# Nanobody design review: a Prevotella LytTR family protein

The starting design is a 116-residue nanobody (VHH) modelled against a LytTR family DNA-binding domain-containing protein from Prevotella, possibly just one domain of it. Nothing here is measured in a lab: structures and outcomes alike are computed predictions. Numbering runs sequentially along each chain rather than following an antibody scheme.

Target: MKLKLYNRDEIFLVNLDTVLYFKAEDHYTSVYYAKDTKQFLPFWLSQLEEAIKNQTNSSESFVRAGRSHLLNFEKVVHVSVAKETVTMYDNVDTFVTVHVSRSVVKDLAKIMKDGESKDKSCRGGEKKFHKPSTGLDFIF

Starting design: QVQLQESGGGLVQAGGSLRLSCVASGRIDDDTLMVWFRQAPGKERKFVAAIPDDKTSYAESVKGRFTISRDNAKNTVHLQMNSLKPEDTAVYYCHSYDFDLNKNYWGKGTQVTVSS

In silico complex, binder last:
């Protein structure tokens, strides 16, 4: 799934399938990929959220985590409330852990638990996160 | 810094068995996820099995045929592969991920070839 972003003189392409998370900076957003790879986009995080919503079917896969992070929830494989961490897997071979606030981790943990125990008939307006079966089971 | 060394690969006929071993030079504990991956020629590396603690997880294609185990006293992880099929032919990689250090470590890989 590709995201296209424009300013006056430039076009930016972002392959959302390979993104782990976005992180807001002062005047731009960093895109984090696996293997310590990142990209700078001259857009605010809110502009990226809007672009994802308008251009793609992936808006429900990206979860806002506090003010500064937008996580690809299809990549999240582990959360730790005690350590205040979220661990992501790129669906290839790389795990990455980020630290986030306790309140964010608790919200993410609720989303993961609801996804484990729900059926598809959940009421409208509620976000559903359905991880592809990778054969991985994770322990908190 | 962890270094990983795989062994036990080779050529085997379909229906046969192999046991892979991975020896780590550094500490393996509860904060270390041990994983086997494989990469067939021209394909992306894919998950095979993981043992994050005493629990095990398997890719659907290997469930019931492969068994992952570990011996933390010897810093060793094993993959017992039974009922091998030609589609199991790949380079098998040992992988270690440390949750606290956010570090990924890879072995060199060992070739497994299953002839029909």
């Amino acid at each position: 799934m590709k995201l296209k972003l424009y300013n006056r003189d430039e076009i930016f392409l972002v392959n959302l399938d390979t993104v782990l998370y976005f992180k807001a900076e002062d005047h731009y957003t960093s895109v984090y990929y696996a293997k310590d790879t990142k990209q700078f986009l001259p857009f605010w995080l809110s502009q990226l959220e809007e672009a994802i919503k308008n251009q793609t079917n992936s808006s429900e896969s990206f979860v806002r985590a506090g003010r500064s992070h937008l996580l690809n929830f299809e990549k999240v494989v582990h959360v730790s409330v005690a350590k205040e961490t979220v661990t992501m897997y790129d669906n290839v071979d790389t795990f990455v852990t980020v630290h986030v606030s306790r309140s964010v981790v608790k919200d993410l943990a609720k989303i993961m638990k609801d996804g484990e125990s729900k059926d598809k008939s959940c009421r409208g307006g509620e976000k559903k996160f359905h991880k592809p079966s990778t054969g991985l089971d994770f322990i908190f | 810094q962890v270094q990983l060394q795989e062994s036990g690969g080779g050529l085997v006929q379909a229906g046969g068995s192999l046991r892979l071993s991975c020896v780590a030079s550094g500490r393996i504990d509860d904060d270390t996820l041990m994983v086997w991956f494989r990469q067939a020629p021209g394909k992306e590396r894919k998950f095979v099995a993981a043992i994050p603690d005493d629990k095990t997880s398997y890719a659907e294609s290997v469930k019931g045929r492969f068994t992952i185990s570990r011996d933390n006293a010897k810093n060793t992880v094993h993959l017992q592969m039974n009922s091998l099929k030609p589609e199991d032919t790949a380079v098998y990689y040992c992988h270690s991920y440390d949750f606290d250090l956010n570090k990924n470590y890879w072995g060199k890989g060992t070739q497994v070839t299953v002839s029909s």

The binder's CDR3 lies against the target's strands. Its Tyr97 and Asn102 hydrogen-bond to target Thr97, Asn104 bonds to the backbone of target Phe95, and Phe99 rests on target His78 and Thr87. Binder Leu33, Val35, His95 and Tyr97 surround target Phe95.

Salt bridges join binder Asp31 and Asp100 to target Lys83, and framework Arg45 to target Asp93. Binder Phe47 and Ser57 meet a loop near the end of the target chain.

## 1. Ser57Asp/Tyr97Glu/Asn104Thr

Against the running best, still the starting design, this mutant loses on predicted affinity. It has no reliable pose, so its contacts are unknown. Binder Asp57 may be repelled by target Asp137, whose backbone the serine bonded, while Glu97 puts a charge where a ring lay on target Phe95. Thr104 may fall short of that residue's backbone. The three effects cannot be separated.

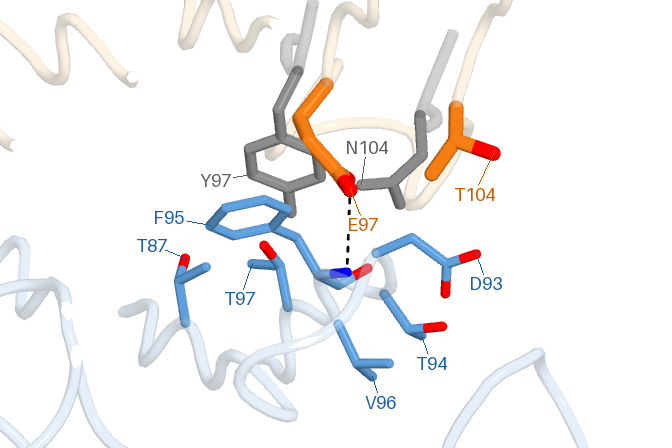
Tyr97Glu and Asn104Thr near target Thr87, Phe95 and Thr97, with old side chains gray, new ones orange and target residues blue. Each close-up shows one of several predicted models, with close polar atoms joined by dashes; some don't hold up in repeat predictions, and the text doesn't count them.

## 2. Asn104Ile

Here's what Asn104Ile does to this binder: it lowers predicted affinity. The asparagine rests on target Thr94 and hydrogen-bonds to the backbone of target Phe95. Isoleucine's side chain cannot make that bond, a likely cause of the loss, although the mutant's placement is uncertain.

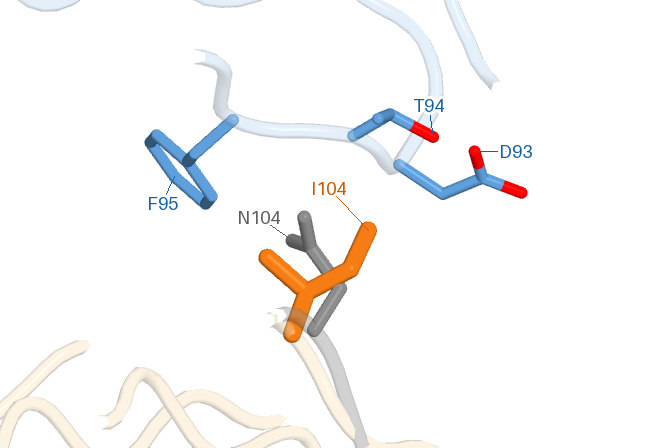
Asn104Ile, laid onto the earlier pose, beside target Asp93, Thr94 and Phe95.

## 3. Lys55Phe

Lys55Phe leaves the binder predicted to stick about as tightly as before. This CDR2 lysine has no steady target contact, so there may be little to lose. The mutant's pose is too uncertain to show whether the ring finds a partner, and the change is not kept.

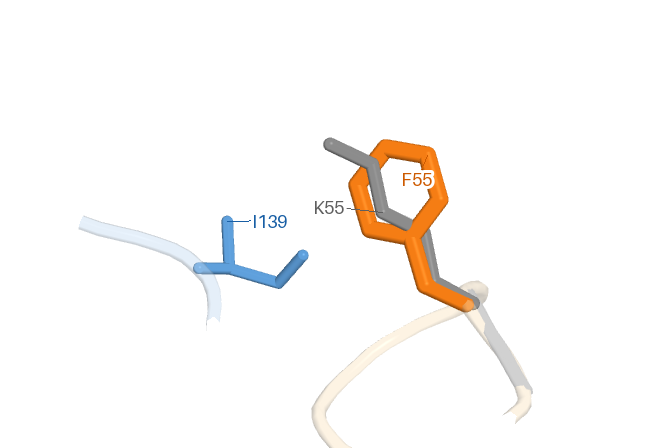
Lys55Phe, laid onto the earlier pose, near target Ile139.

## 4. Asn102Val

Introducing Asn102Val lowers the binder's predicted affinity. The CDR3 asparagine hydrogen-bonds to the backbone of target Thr97, which a valine side chain cannot do. No dependable pose emerges, but the result suggests that this strand needs polar partners along its backbone.

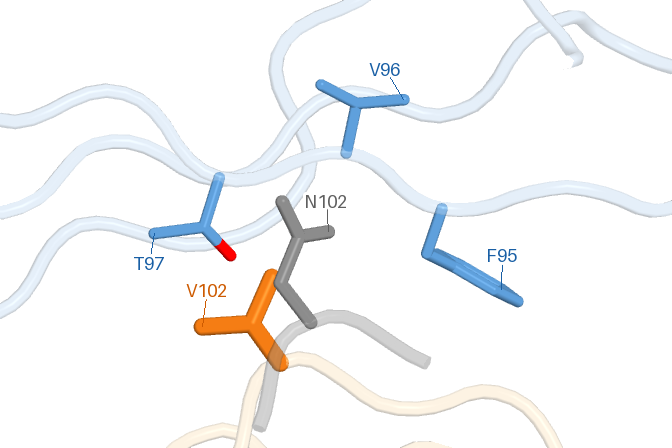
Asn102Val beside target Phe95, Val96 and Thr97.

## 5. Pro52Met

Against the running best, Pro52Met wins on predicted affinity by a large margin. The CDR2 proline only grazes target Ile139, and the methionine only grazes target His78. Elsewhere, binder Ser57 gains packing on target Phe138, and Asn104 on target Phe95.

The methionine's own contact hardly explains so large a gain; removing a rigid proline may let CDR2 settle better. This mutant becomes the running best.

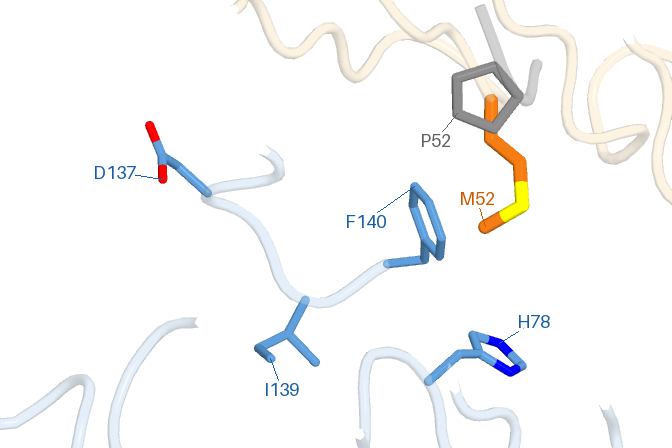
Pro52Met with target His78, Asp137, Ile139 and Phe140.

## 6. Ser57Thr/Tyr97Phe/Asn104Met

Together, these changes lower predicted affinity sharply. Beforehand, binder Ser57 lies on target Phe138, while Tyr97 and Asn104 hydrogen-bond to target Thr97 and Phe95 respectively. The new side chains at 97 and 104 cannot repeat those bonds, and the mutant cannot be placed with confidence. Mutant 2 makes the loss of Asn104 a suspect, but no change is isolated here.

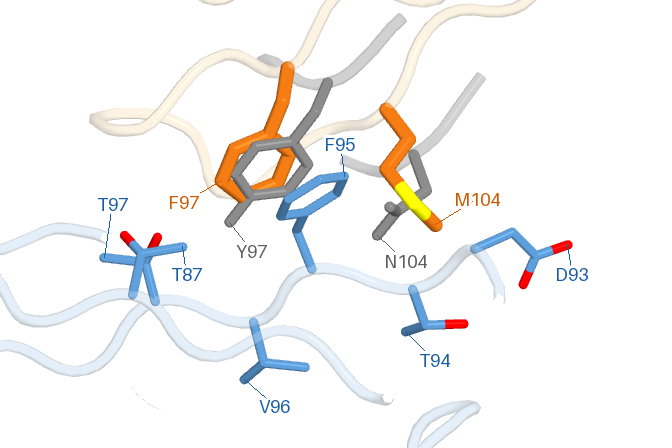
Tyr97Phe and Asn104Met along target Thr94, Phe95, Val96 and Thr97.

## 7. Ser57Val/Phe99Ile/Lys103Glu

This mutant is predicted to stick to the target more tightly. Binder Val57 keeps the serine's contact with target Phe138 and adds Phe140, a good match for a nonpolar side chain. Ile99 trades the ring's packing on target His78 and Thr87 for light touches in the same area. Glu103 brushes the oppositely charged target Lys35, where the lysine had no steady partner.

Binder Asp31 also gains packing on target Lys83, and Lys55 on target Phe140, while Asn102 slips off target Val96. The credit cannot be divided, and all three changes join the running best.

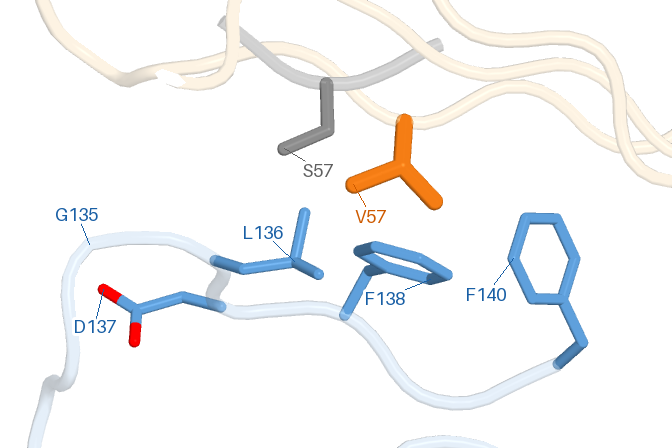
Ser57Val beside target Asp137, Phe138 and Phe140.

## 8. Asp31Arg/Lys55Met/Asn102Asp

Introducing these three changes greatly lowers predicted affinity. Arg31 replaces a salt bridge to target Lys83 with two positive charges close together, the most plausible cause. The bridge from binder Arg45 to target Asp93 also disappears.

The other changes look milder, though neither is tested alone. Met55 keeps target Phe140 and adds Ile139, while Asp102 keeps the bond to the backbone of target Thr97 and meets target Lys35.

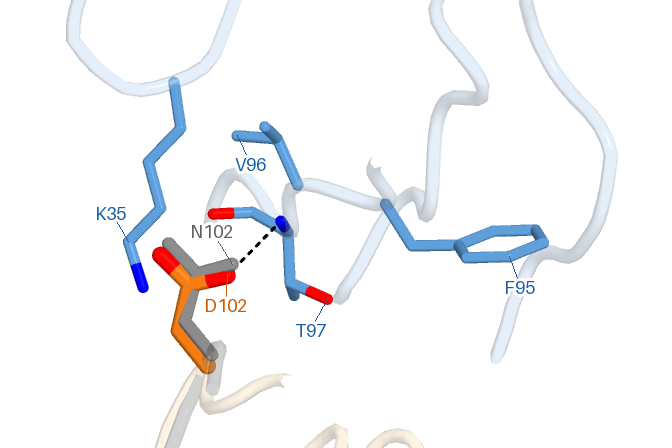
Asn102Asp with target Lys35, Val96 and Thr97.

## 9. Asp31Phe/Leu33Gln/Asn104Ile

Against the running best, this mutant loses heavily on predicted affinity. Phe31 removes a charge that paired with target Lys83. Gln33 puts a polar group where leucine lay against target Phe95 and Phe140, and Ile104 repeats a change that lost on its own. Without a trustworthy pose, any of them could contribute.

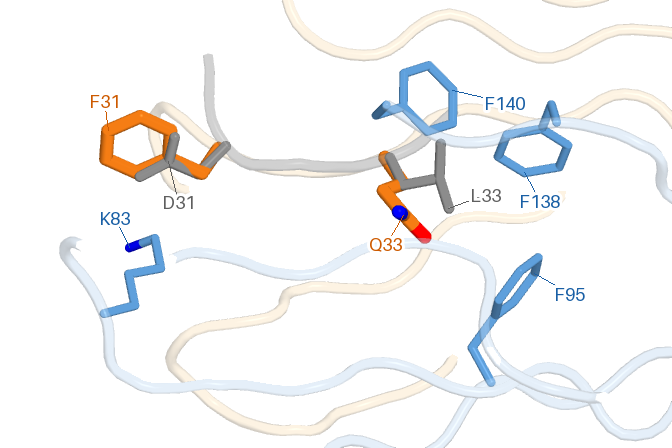
Asp31Phe and Leu33Gln, laid onto the earlier pose, near target Lys83, Phe95 and Phe140.

## 10. Asp30Ser

Asp30Ser keeps predicted affinity essentially unchanged. Neither side chain makes steady contact with the target, and although neighboring binder Asp31 loses its packing on target Lys83, no clear cost follows. This CDR1 charge appears dispensable, but the running best retains it.

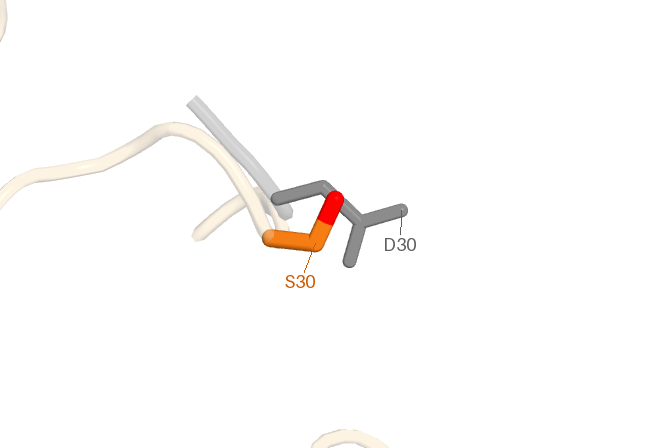
Asp30Ser, with no target residue close enough to be drawn.

## 11. Tyr97Phe

Put simply, Tyr97Phe makes this binder stick more tightly in the prediction. Dropping the hydroxyl removes the hydrogen bonds to target Thr97, but the ring stays on target Thr87, Phe95 and Val96 and now presses against Thr97 too. Binder Ile99 gains packing on target Thr85 and a backbone hydrogen bond to target Thr97.

The ring seems to matter more than the hydroxyl, whose removal may let CDR3 seat more closely. This also suggests that mutant 6 suffered from its other changes, though its background differed. Phe97 is carried into the running best.

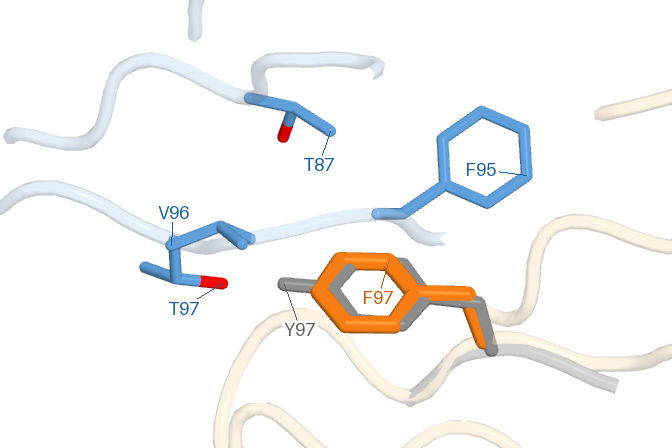
Tyr97Phe against target Thr87, Phe95, Val96 and Thr97.

## 12. Tyr58Phe/Phe97Tyr/Asn104Leu

Introducing this trio causes a large drop in predicted affinity and leaves the pose unresolved. Binder Tyr58 has no steady contact to lose, and Tyr97 undoes the previous gain. Leu104 cannot make the asparagine's bond to the backbone of target Phe95. Since earlier designs accommodate Tyr97, position 104 probably bears part of the cost.

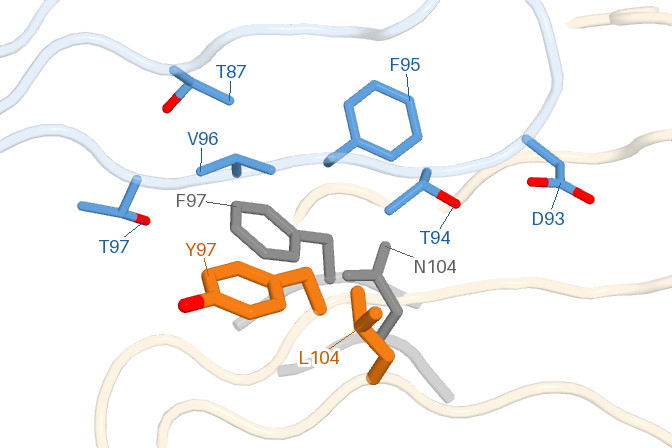
Phe97Tyr and Asn104Leu, laid onto the earlier pose, near target Thr87, Phe95 and Thr97.

## 13. Ala50Ser/Phe97Trp/Ile99Leu

Against the running best, this mutant falls far behind on predicted affinity. Binder Ala50 has no steady target contact, but the other changes alter CDR3's fit. Tryptophan enlarges the ring lying on target Thr87 and Phe95, and leucine moves the branch of a side chain resting on target Thr85. Crowding is plausible, with no firm pose to confirm it.

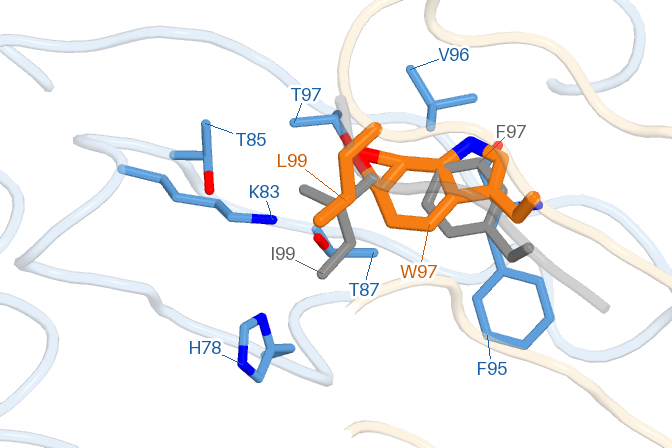
Phe97Trp and Ile99Leu near target Thr85, Thr87, Phe95 and Thr97.

## 14. Phe97Val

Here's what Phe97Val does: it cuts predicted affinity steeply. Valine still reaches target Phe95 but loses Thr87, Val96 and Thr97, and binder Ile99 comes off target Thr85. Being nonpolar is apparently not enough, as the side chain must also span this patch of strand.

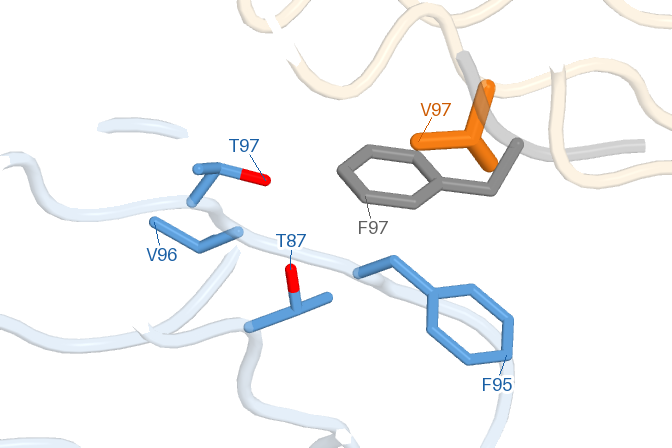
Phe97Val with target Thr87, Phe95, Val96 and Thr97.

## 15. Tyr58Leu

With Tyr58Leu, the binder is expected to stick much as before. The tyrosine makes no steady contact, and the leucine merely skims target Gly135. This CDR2 position seems peripheral, and the change is not adopted.

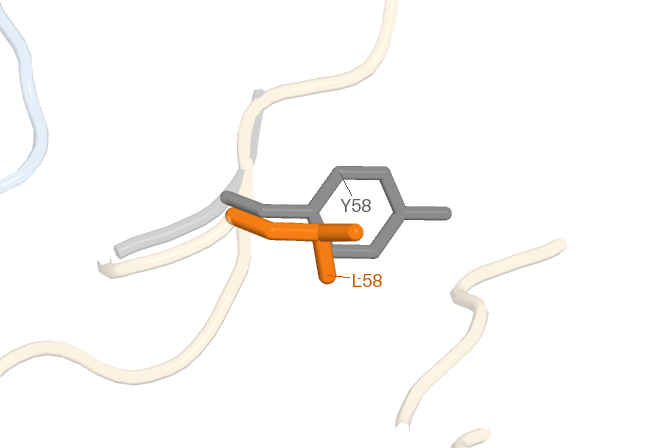
Tyr58Leu, with no target residue near enough to appear.

## 16. Phe97Trp

Introducing Phe97Trp alone lowers predicted affinity by a wide margin. Phenylalanine fits against target Thr87, Phe95, Val96 and Thr97, whereas the tryptophan mutant has no convincing pose. The double ring is probably too bulky, and it could account for mutant 13 by itself. Alongside the valine result, this points to a narrow size preference.

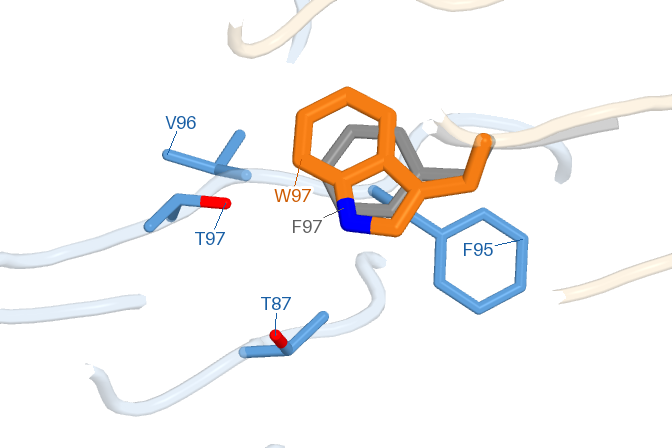
Phe97Trp beside target Thr87, Phe95, Val96 and Thr97.

## 17. Val57Ser/Asp98Ile/Asn104Leu

Against the running best, this mutant loses badly on predicted affinity. Ser57 gives up valine's packing on target Asp137 and Phe138, instead touching target Leu136 and bonding to the Asp137 backbone. Ile98 loses the aspartate's faint contact with target Thr97. Leu104 only brushes target Phe95, with the hydrogen bond gone. That fits the other losses involving position 104, although the three changes remain confounded.

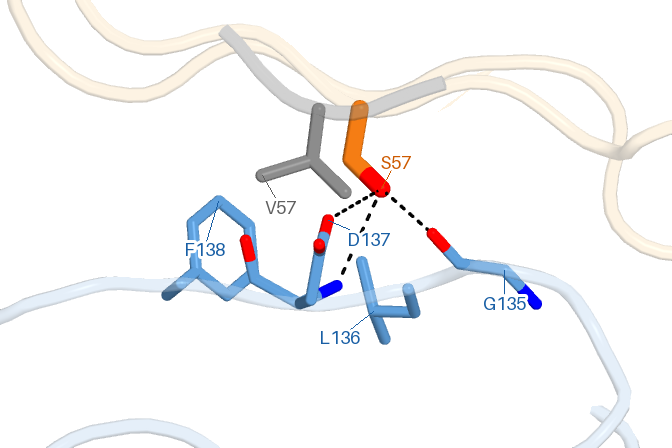
Val57Ser beside target Leu136, Asp137 and Phe138.

## The final design and what the target wants

The best design overall is mutant 11, carrying Pro52Met/Ser57Val/Tyr97Phe/Phe99Ile/Lys103Glu. Its predicted affinity is far above that of the start, and its interface is modelled with confidence.

Final design: QVQLQESGGGLVQAGGSLRLSCVASGRIDDDTLMVWFRQAPGKERKFVAAIMDDKTVYAESVKGRFTISRDNAKNTVHLQMNSLKPEDTAVYYCHSFDIDLNENYWGKGTQVTVSS

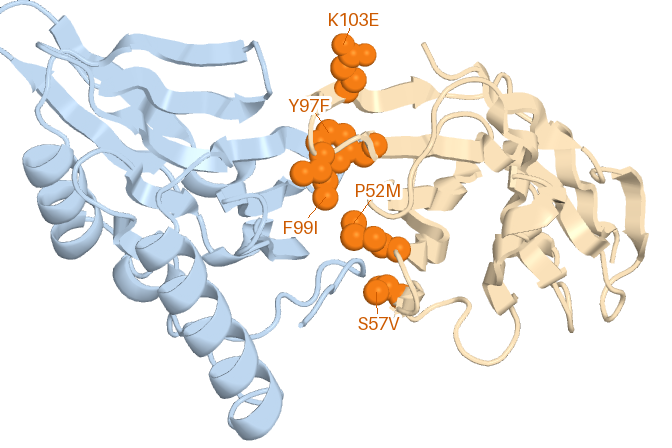
The final complex, with the target pale blue, the binder pale orange and side chains that differ from the start as orange spheres.

The predictions favor close packing around target Phe95, supplied by binder Leu33, Val35, Phe37, His95 and Phe97. At binder position 97, phenylalanine does best and tyrosine is workable, while valine appears too small and tryptophan too large.

Along the target backbone, they favor keeping binder Asn102 and Asn104 as hydrogen-bond partners. Each loses when replaced alone by a nonpolar residue, and every mutant lacking Asn104 fares worse. Acidic residues at binder positions 31 and 100 suit target Lys83, and Arg45 suits target Asp93, though none is tested in isolation.

In CDR2, methionine is strongly favored over proline at 52, and Val57 offers a nonpolar face to target Phe138. Val57, Ile99 and Glu103 are supported only as a group. Binder positions 30, 55 and 58 show little response to the single changes tried.

The predictions argue against resizing the ring at binder position 97, replacing the two CDR3 asparagines with hydrophobic residues, or placing a positive charge next to target Lys83.